Substitutions in a minibinder designed against a sigma-70 region 2 protein

The target is an RNA polymerase sigma-70 region 2 domain-containing protein from Sphingomonadales, possibly just one domain of it.

Target sequence: MRADGVTLGRLMAEAQRGDRRAYAQLLQECAGWLKRFYGRRVPPCQIDDLIQETLMSVHGKRATYDPTRPFLPWLAAIARCSPSAPMAQI

Starting binder sequence: DPESVEELARKLSSMSSSEVFRFLVKPFAEGDVKELRKLLESTTNPKVKRLIEFFLDVAEAFEKPEKAQ

Here is the predicted structure of the unmutated complex.
């Protein structure tokens, strides 16, 4: 069963406290979610590059995630704001 | 040693970025930074290099001096 937004928020909170393995699991789950998110929105040839770019942004902004708020809306906002994403069209 | 670093770098270059990511997350999770650095030196594919560089950058965040104490 894939991790839901509550589980992802917990993993990010644990990663914020220094849990490397929780962060590794979080990044894997985010990559899967982003593959589905972009798969409905952008040409297939761009998906892998957008996932990488978005995961880099997730890492750079990881301290801004508020564990009391839903994780998936936070992730989706980053995915739509990725520099290469044509999010004005989505 | 079942695979050379060059052999592994070639294998990674034939994989999708998603597949490369899944492969690299394990040495990151285990803290094996030296393996990631060796792969970076042997990799010419730009997409694979970017992923290795990402995991090296992430690994540094967990190895800051305050955590090394």
């Amino acid at each position: 069963m894939r991790a839901d937004g509550v589980t992802l928020g917990r993993l990010m909170a644990e990663a914020q406290r220094g849990d490397r393995r929780a962060y590794a699991q979080l990044l894997q789950e985010c990559a899967g979610w982003l593959k589905r998110f972009y798969g409905r929105r952008v040409p297939p040839c761009q998906i892998d590059d957008l996932i990488q770019e978005t995961l880099m942004s997730v890492h750079g902004k990881r301290a801004t995630y508020d564990p009391t708020r839903p994780f998936l809306p936070w992730l989706a906002a980053i995915a739509r704001c990725s520099p290469s994403a044509p999010m004005a069209q989505i | 040693d079942p695979e050379s670093v060059e052999e592994l770098a070639r294998k990674l270059s034939s994989m999708s970025s998603s597949e490369v990511f899944r492969f690299l997350v394990k040495p990151f999770a285990e803290g094996d930074v030296k393996e990631l650095r060796k792969l970076l030196e042997s990799t010419t594919n730009p997409k694979v290099k970017r992923l290795i560089e990402f995991f090296l950058d992430v690994a540094e965040a967990f190895e800051k001096p305050e955590k090394a104490q």

All structures here are computer models, and every effect on binding is predicted from them rather than measured.

The first variant carries A61V in helix 4 of the binder, where the alanine only grazes target R62. The substitution is predicted to boost binding, and this variant becomes the incumbent, the running best on which later variants are built. V61 lightly brushes target H59 and R62, while binder F21 loses its packing against target A31. These small shifts do not explain the gain.

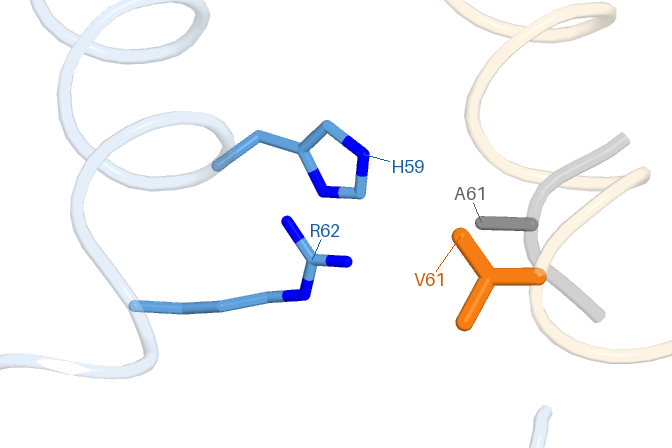
A61V beside target H59 and R62, with the old side chain gray, the new one orange and target residues blue. Each close-up shows one of several predicted models, with close polar atoms joined by dashes; the text counts only contacts that most of the models share.

The next variant combines F21T+A29Y+F54V. In helix 2, F21 packs against target L27, Q28, Q52 and L55, and A29 skims R20, R21 and A24; in helix 4, F54 rests on target L27, M56 and H59. The modelled interaction gets much weaker, and the incumbent stays. No reliable bound arrangement emerges. Shrinking both phenylalanines may remove too much hydrophobic surface, although no single substitution can be blamed.

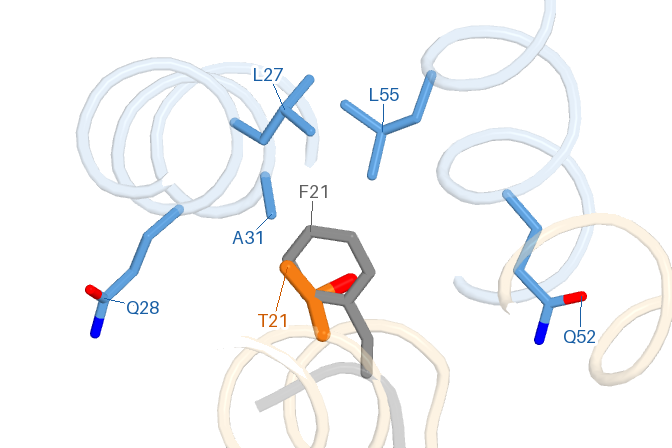
F21T with target L27, Q28, A31, Q52 and L55.

E63D shortens a helix 4 glutamate that has no lasting contact with the target. Predicted binding is essentially unchanged, so E63 is retained. The aspartate forms a salt bridge with target R20, but exposed ion pairs often yield little because both partners must give up water.

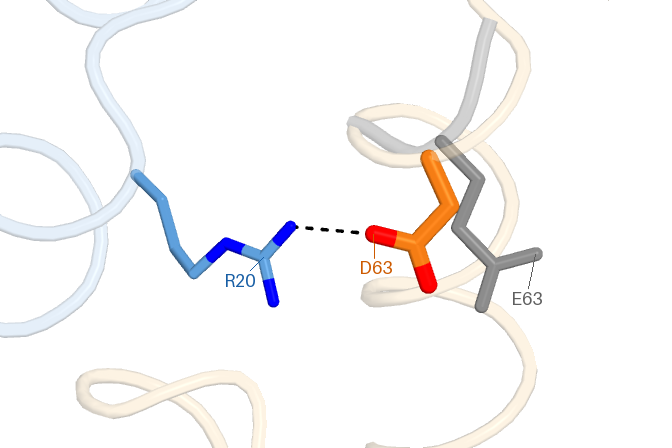
E63D with target R20.

S17A removes the hydroxyl from a helix 2 serine lying just within reach of target D48, D49 and Q52. The modelled interaction holds steady, and the substitution is dropped. Alanine packs against D48, apparently a fair exchange for the serine's loose contacts.

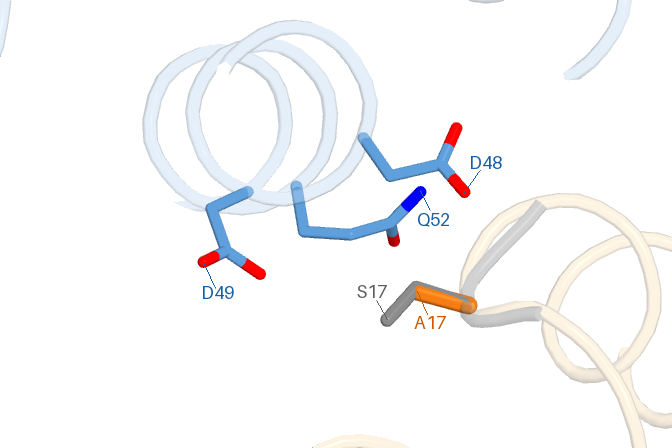
S17A with target D48, D49 and Q52.

F21Y+G31S+F54K alters the phenylalanines that together cover target L27, Q28, Q52, L55, M56 and H59, plus a loop glycine at the fringe of target R20. This combination is predicted to diminish binding sharply and is discarded. The model cannot place the binder with confidence. A charged lysine on a largely nonpolar patch is a plausible cause, but its effect cannot be separated from the others.

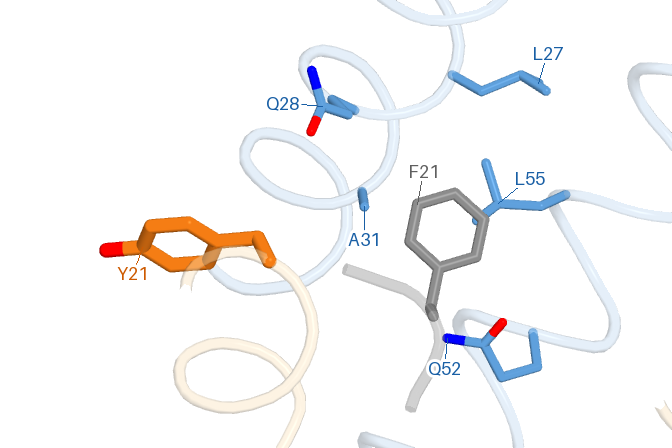
F21Y, with the variant overlaid on the earlier design's pose, near target L27, Q28, A31, Q52 and L55.

R50F replaces a helix 4 arginine that lies against target M56. The modelled interaction gets weaker, so the arginine stays. F50 still packs on M56, while binder F21 trades contact with target Q52 for A31. Arginine may suit this spot by offering both a flexible hydrocarbon stem and a water-compatible tip, though the contacts give no clear cause.

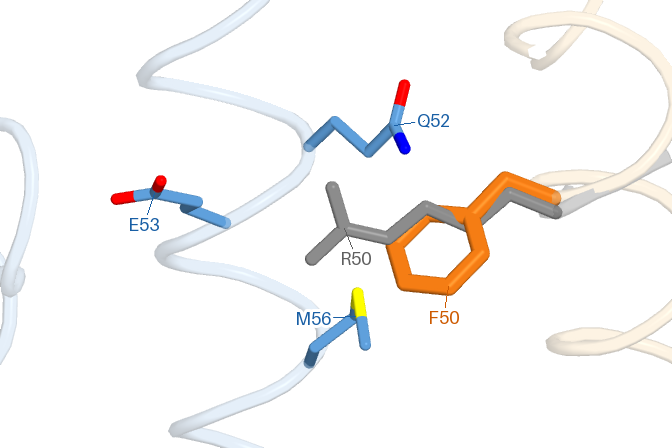
R50F with target Q52, E53 and M56.

F21V, on its own, trims the helix 2 ring that contacts target L27, Q28, Q52 and L55. It is predicted to boost binding and gives a new incumbent. V21 packs only against target A31. Nearby, binder S17 now makes hydrogen bonds involving the backbone at target D48 and packs against I51, while binder S18 gives up its hydrogen bond to D48. The smaller side chain probably lets this end of the helix settle differently. The gain also suggests that losing this ring does not by itself explain the earlier combined losses.

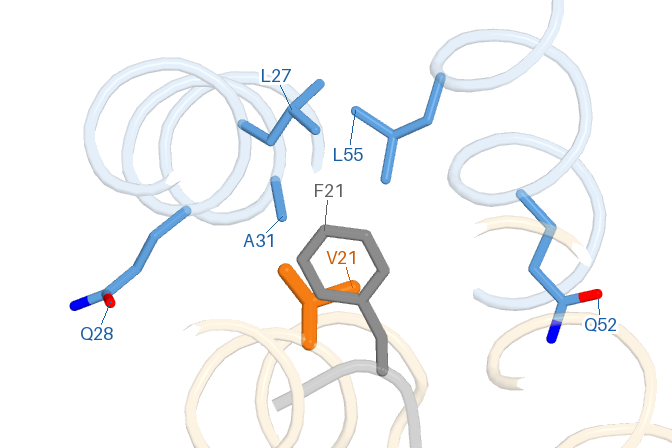
F21V with target L27, Q28, A31, Q52 and L55.

E30D changes a helix 2 glutamate that makes only glancing contact with target R21. There is no appreciable change in predicted binding, and E30 remains. D30 forms a salt bridge with R21, but as at binder position 63, a peripheral ion pair seems to add little.

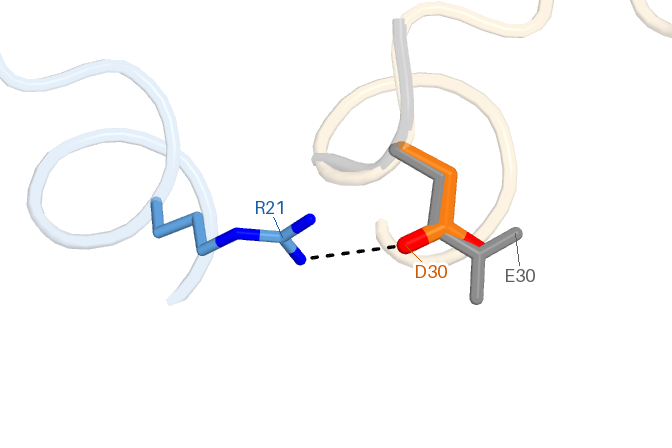
E30D with target R21.

G31K gives a long, positive side chain to the loop glycine that borders target R20. Binding is predicted to diminish, and the glycine is kept. The lysine packs against R20, bringing like charges together, and binder F62 loses contact with target D19. Repulsion is the likely cost, perhaps along with the loss of glycine's backbone freedom.

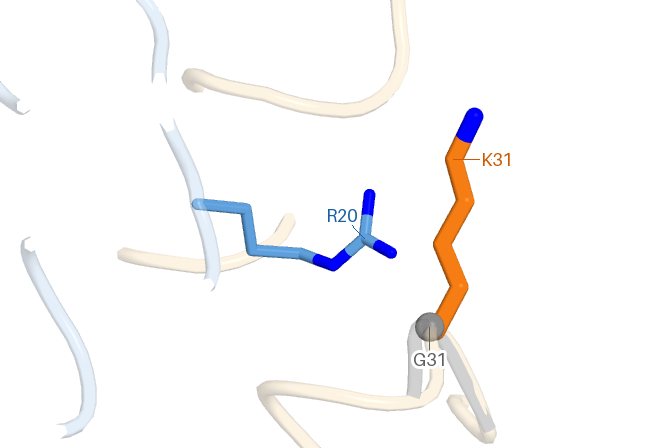
G31K with target R20.

S17T adds a methyl group to the serine, which now hydrogen-bonds with target D48 and Q52 and packs against D48 and I51. The modelled interaction is about as strong as before, leaving the incumbent in place. Threonine preserves the D48 and I51 contacts and exchanges the Q52 hydrogen bond for packing, evidently an even trade.

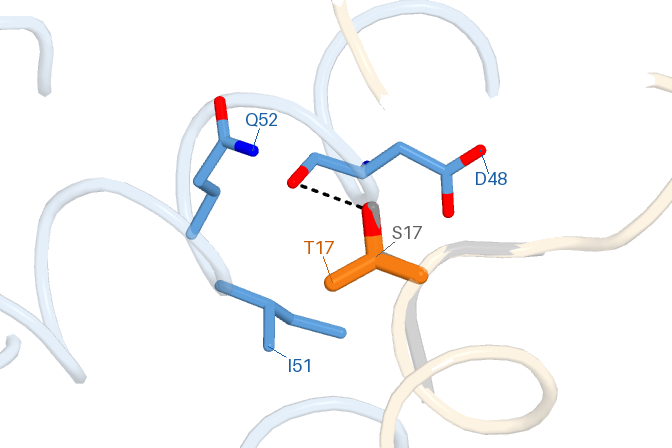
S17T with target D48, I51 and Q52.

In R22K, the residue replaced is a helix 2 arginine that just reaches target Q28. Predicted binding stays level, and the variant is set aside. Lysine packs more closely on Q28 with the same charge, suggesting that either long, basic side chain serves here.

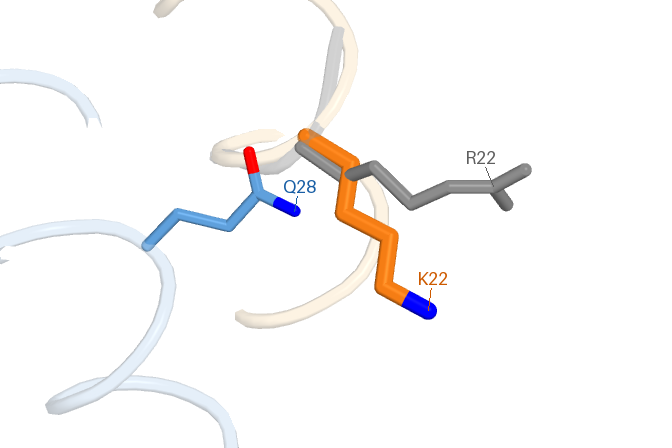
R22K with target Q28.

F28L exchanges a helix 2 ring that sits on target R20, Y23 and A24 for an aliphatic side chain. The modelled interaction is little altered, and F28 stays. L28 packs only on A24, but the backbone at binder positions 28 and 29 hydrogen-bonds to target R20. Binder V58 also gains contact with target L27 as binder F55 loses it. These adjustments may offset the missing ring.

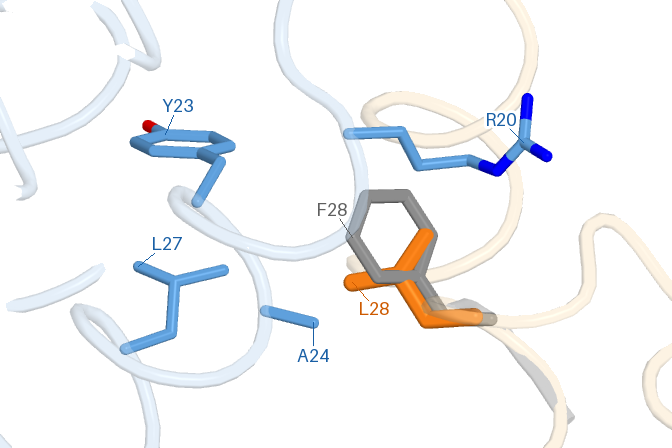
F28L with target R20, Y23, A24 and L27.

S18D places a negative charge in helix 2, where the serine packs against target A31 and K35. The predicted effect is negligible, so the serine is retained. Aspartate keeps both contacts and forms a salt bridge with K35, but it also approaches target D48. Attraction and repulsion plausibly cancel.

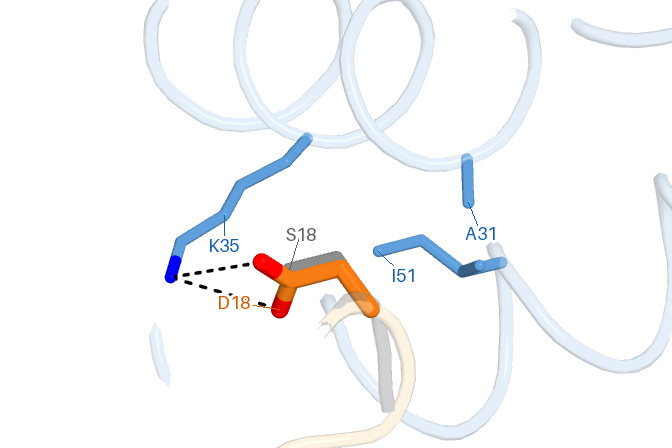
S18D with target A31, K35 and I51.

F55Y adds a hydroxyl to a helix 4 phenylalanine that packs against target L27. The modelled interaction gets far weaker, and the variant is rejected. The tyrosine hardly reaches L27. Since F28L loses the same contact without penalty, the cause probably lies with the hydroxyl itself, which may be hard to fit or to bury in nonpolar surroundings.

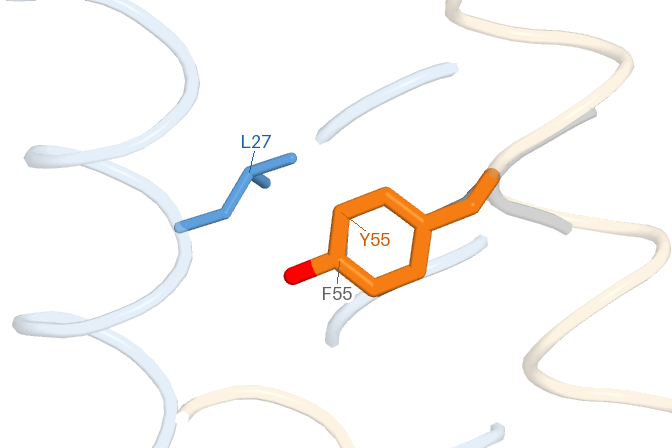
F55Y with target L27.

R22L+F28Y+R50W changes an arginine that skims target Q28, the phenylalanine on target R20, Y23 and A24, and the arginine on target M56. Together they are predicted to diminish binding, and none is kept. L22 packs on Q28, Y28 holds R20 and A24 but loses Y23, and W50 covers Q52 and M56. Binder A29 gains a backbone hydrogen bond to target R20, and binder F62 reaches target A15. The decline despite these additions echoes R50F, but the tryptophan's share is unknown.

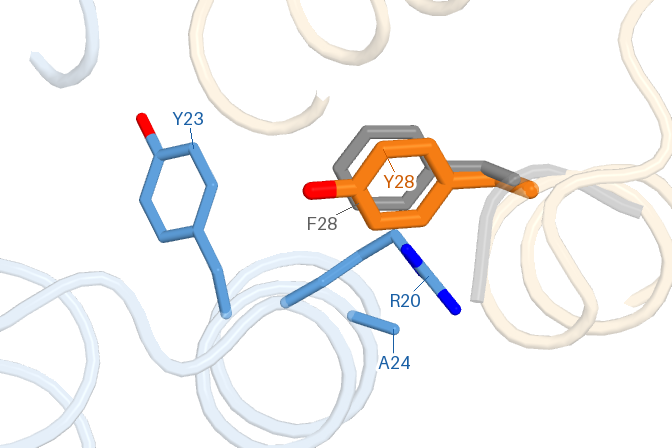
F28Y with target R20, Y23 and A24.

F62L replaces a helix 4 ring that spans target G18, D19, R20 and Y23. The modelled interaction gets weaker, so the incumbent stands. Leucine retains only R20, suggesting that a broad, flat side chain is needed to cover the target's loop and reach Y23.

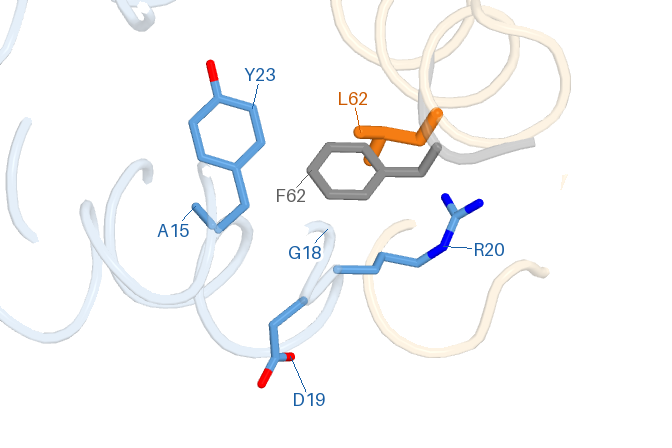
F62L with target A15, G18, D19, R20 and Y23.

V25T+A59N+P65M alters a helix 2 valine packed on target A24 and Q28, a helix 4 alanine that grazes target R20, and a helix 4 proline without steady target contact. The combination is predicted to boost binding and becomes the incumbent. T25 keeps the valine's packing and adds a hydrogen bond to Q28, N59 hydrogen-bonds to R20, and M65 packs on target G18. Binder E66 gains a salt bridge with R20, while binder S18 loses contact with target K35. Added polar partners and wider coverage of the loop could each help, but their contributions are not isolated.

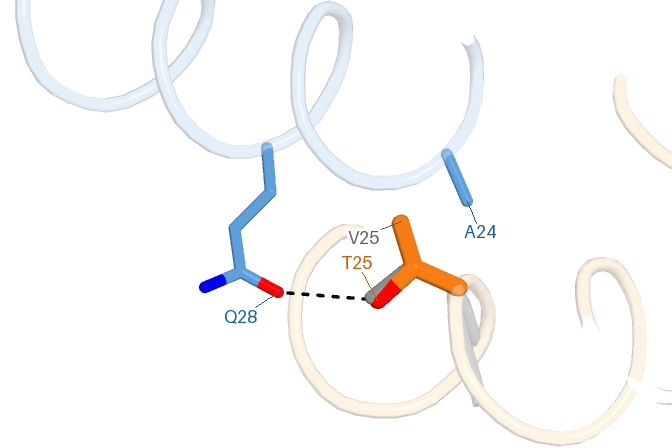
V25T with target A24 and Q28.

The best design overall carries F21V+V25T+A59N+A61V+P65M. Its modelled interaction is far stronger than that of the starting binder, and its interface is predicted with confidence.

Final binder sequence: DPESVEELARKLSSMSSSEVVRFLTKPFAEGDVKELRKLLESTTNPKVKRLIEFFLDVNEVFEKMEKAQ

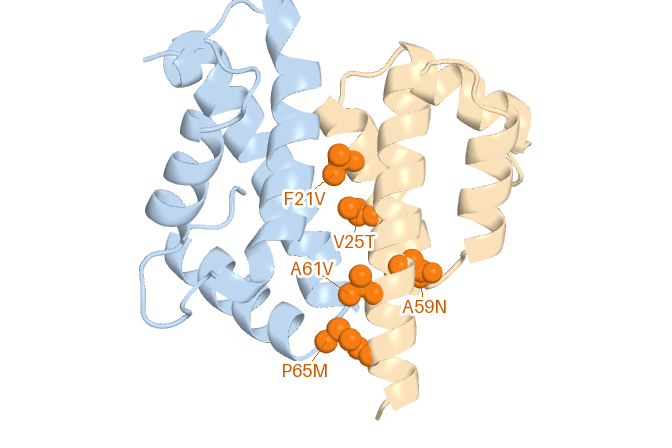
The final complex, with the target pale blue, the binder pale orange and side chains that differ from the start shown as orange spheres.

For this target, the predictions favor a hydrophobic face on binder helix 4: F54 against target L55, M56 and H59, F55 against L27, V58 against Y23 and H59, and F62 across G18 to R20 and Y23. They also favor valine over alanine at binder position 61. On helix 2, they favor valine over phenylalanine at 21, accept phenylalanine or leucine at 28, and tolerate serine or threonine at 17, beside target D48. Around this core, binder T25 and N59 offer hydrogen bonds to target Q28 and R20, and binder M65 covers target G18, though these are supported only as a set. Binder R50 is best left on target M56.

The predictions disfavor tyrosine at binder position 55, leucine at 62, an aromatic ring at 50 and lysine at 31, next to target R20. Both variants that replace F54 also fare poorly, albeit alongside other substitutions. Extra salt bridges at the edge of the interface bring no predicted gain on their own.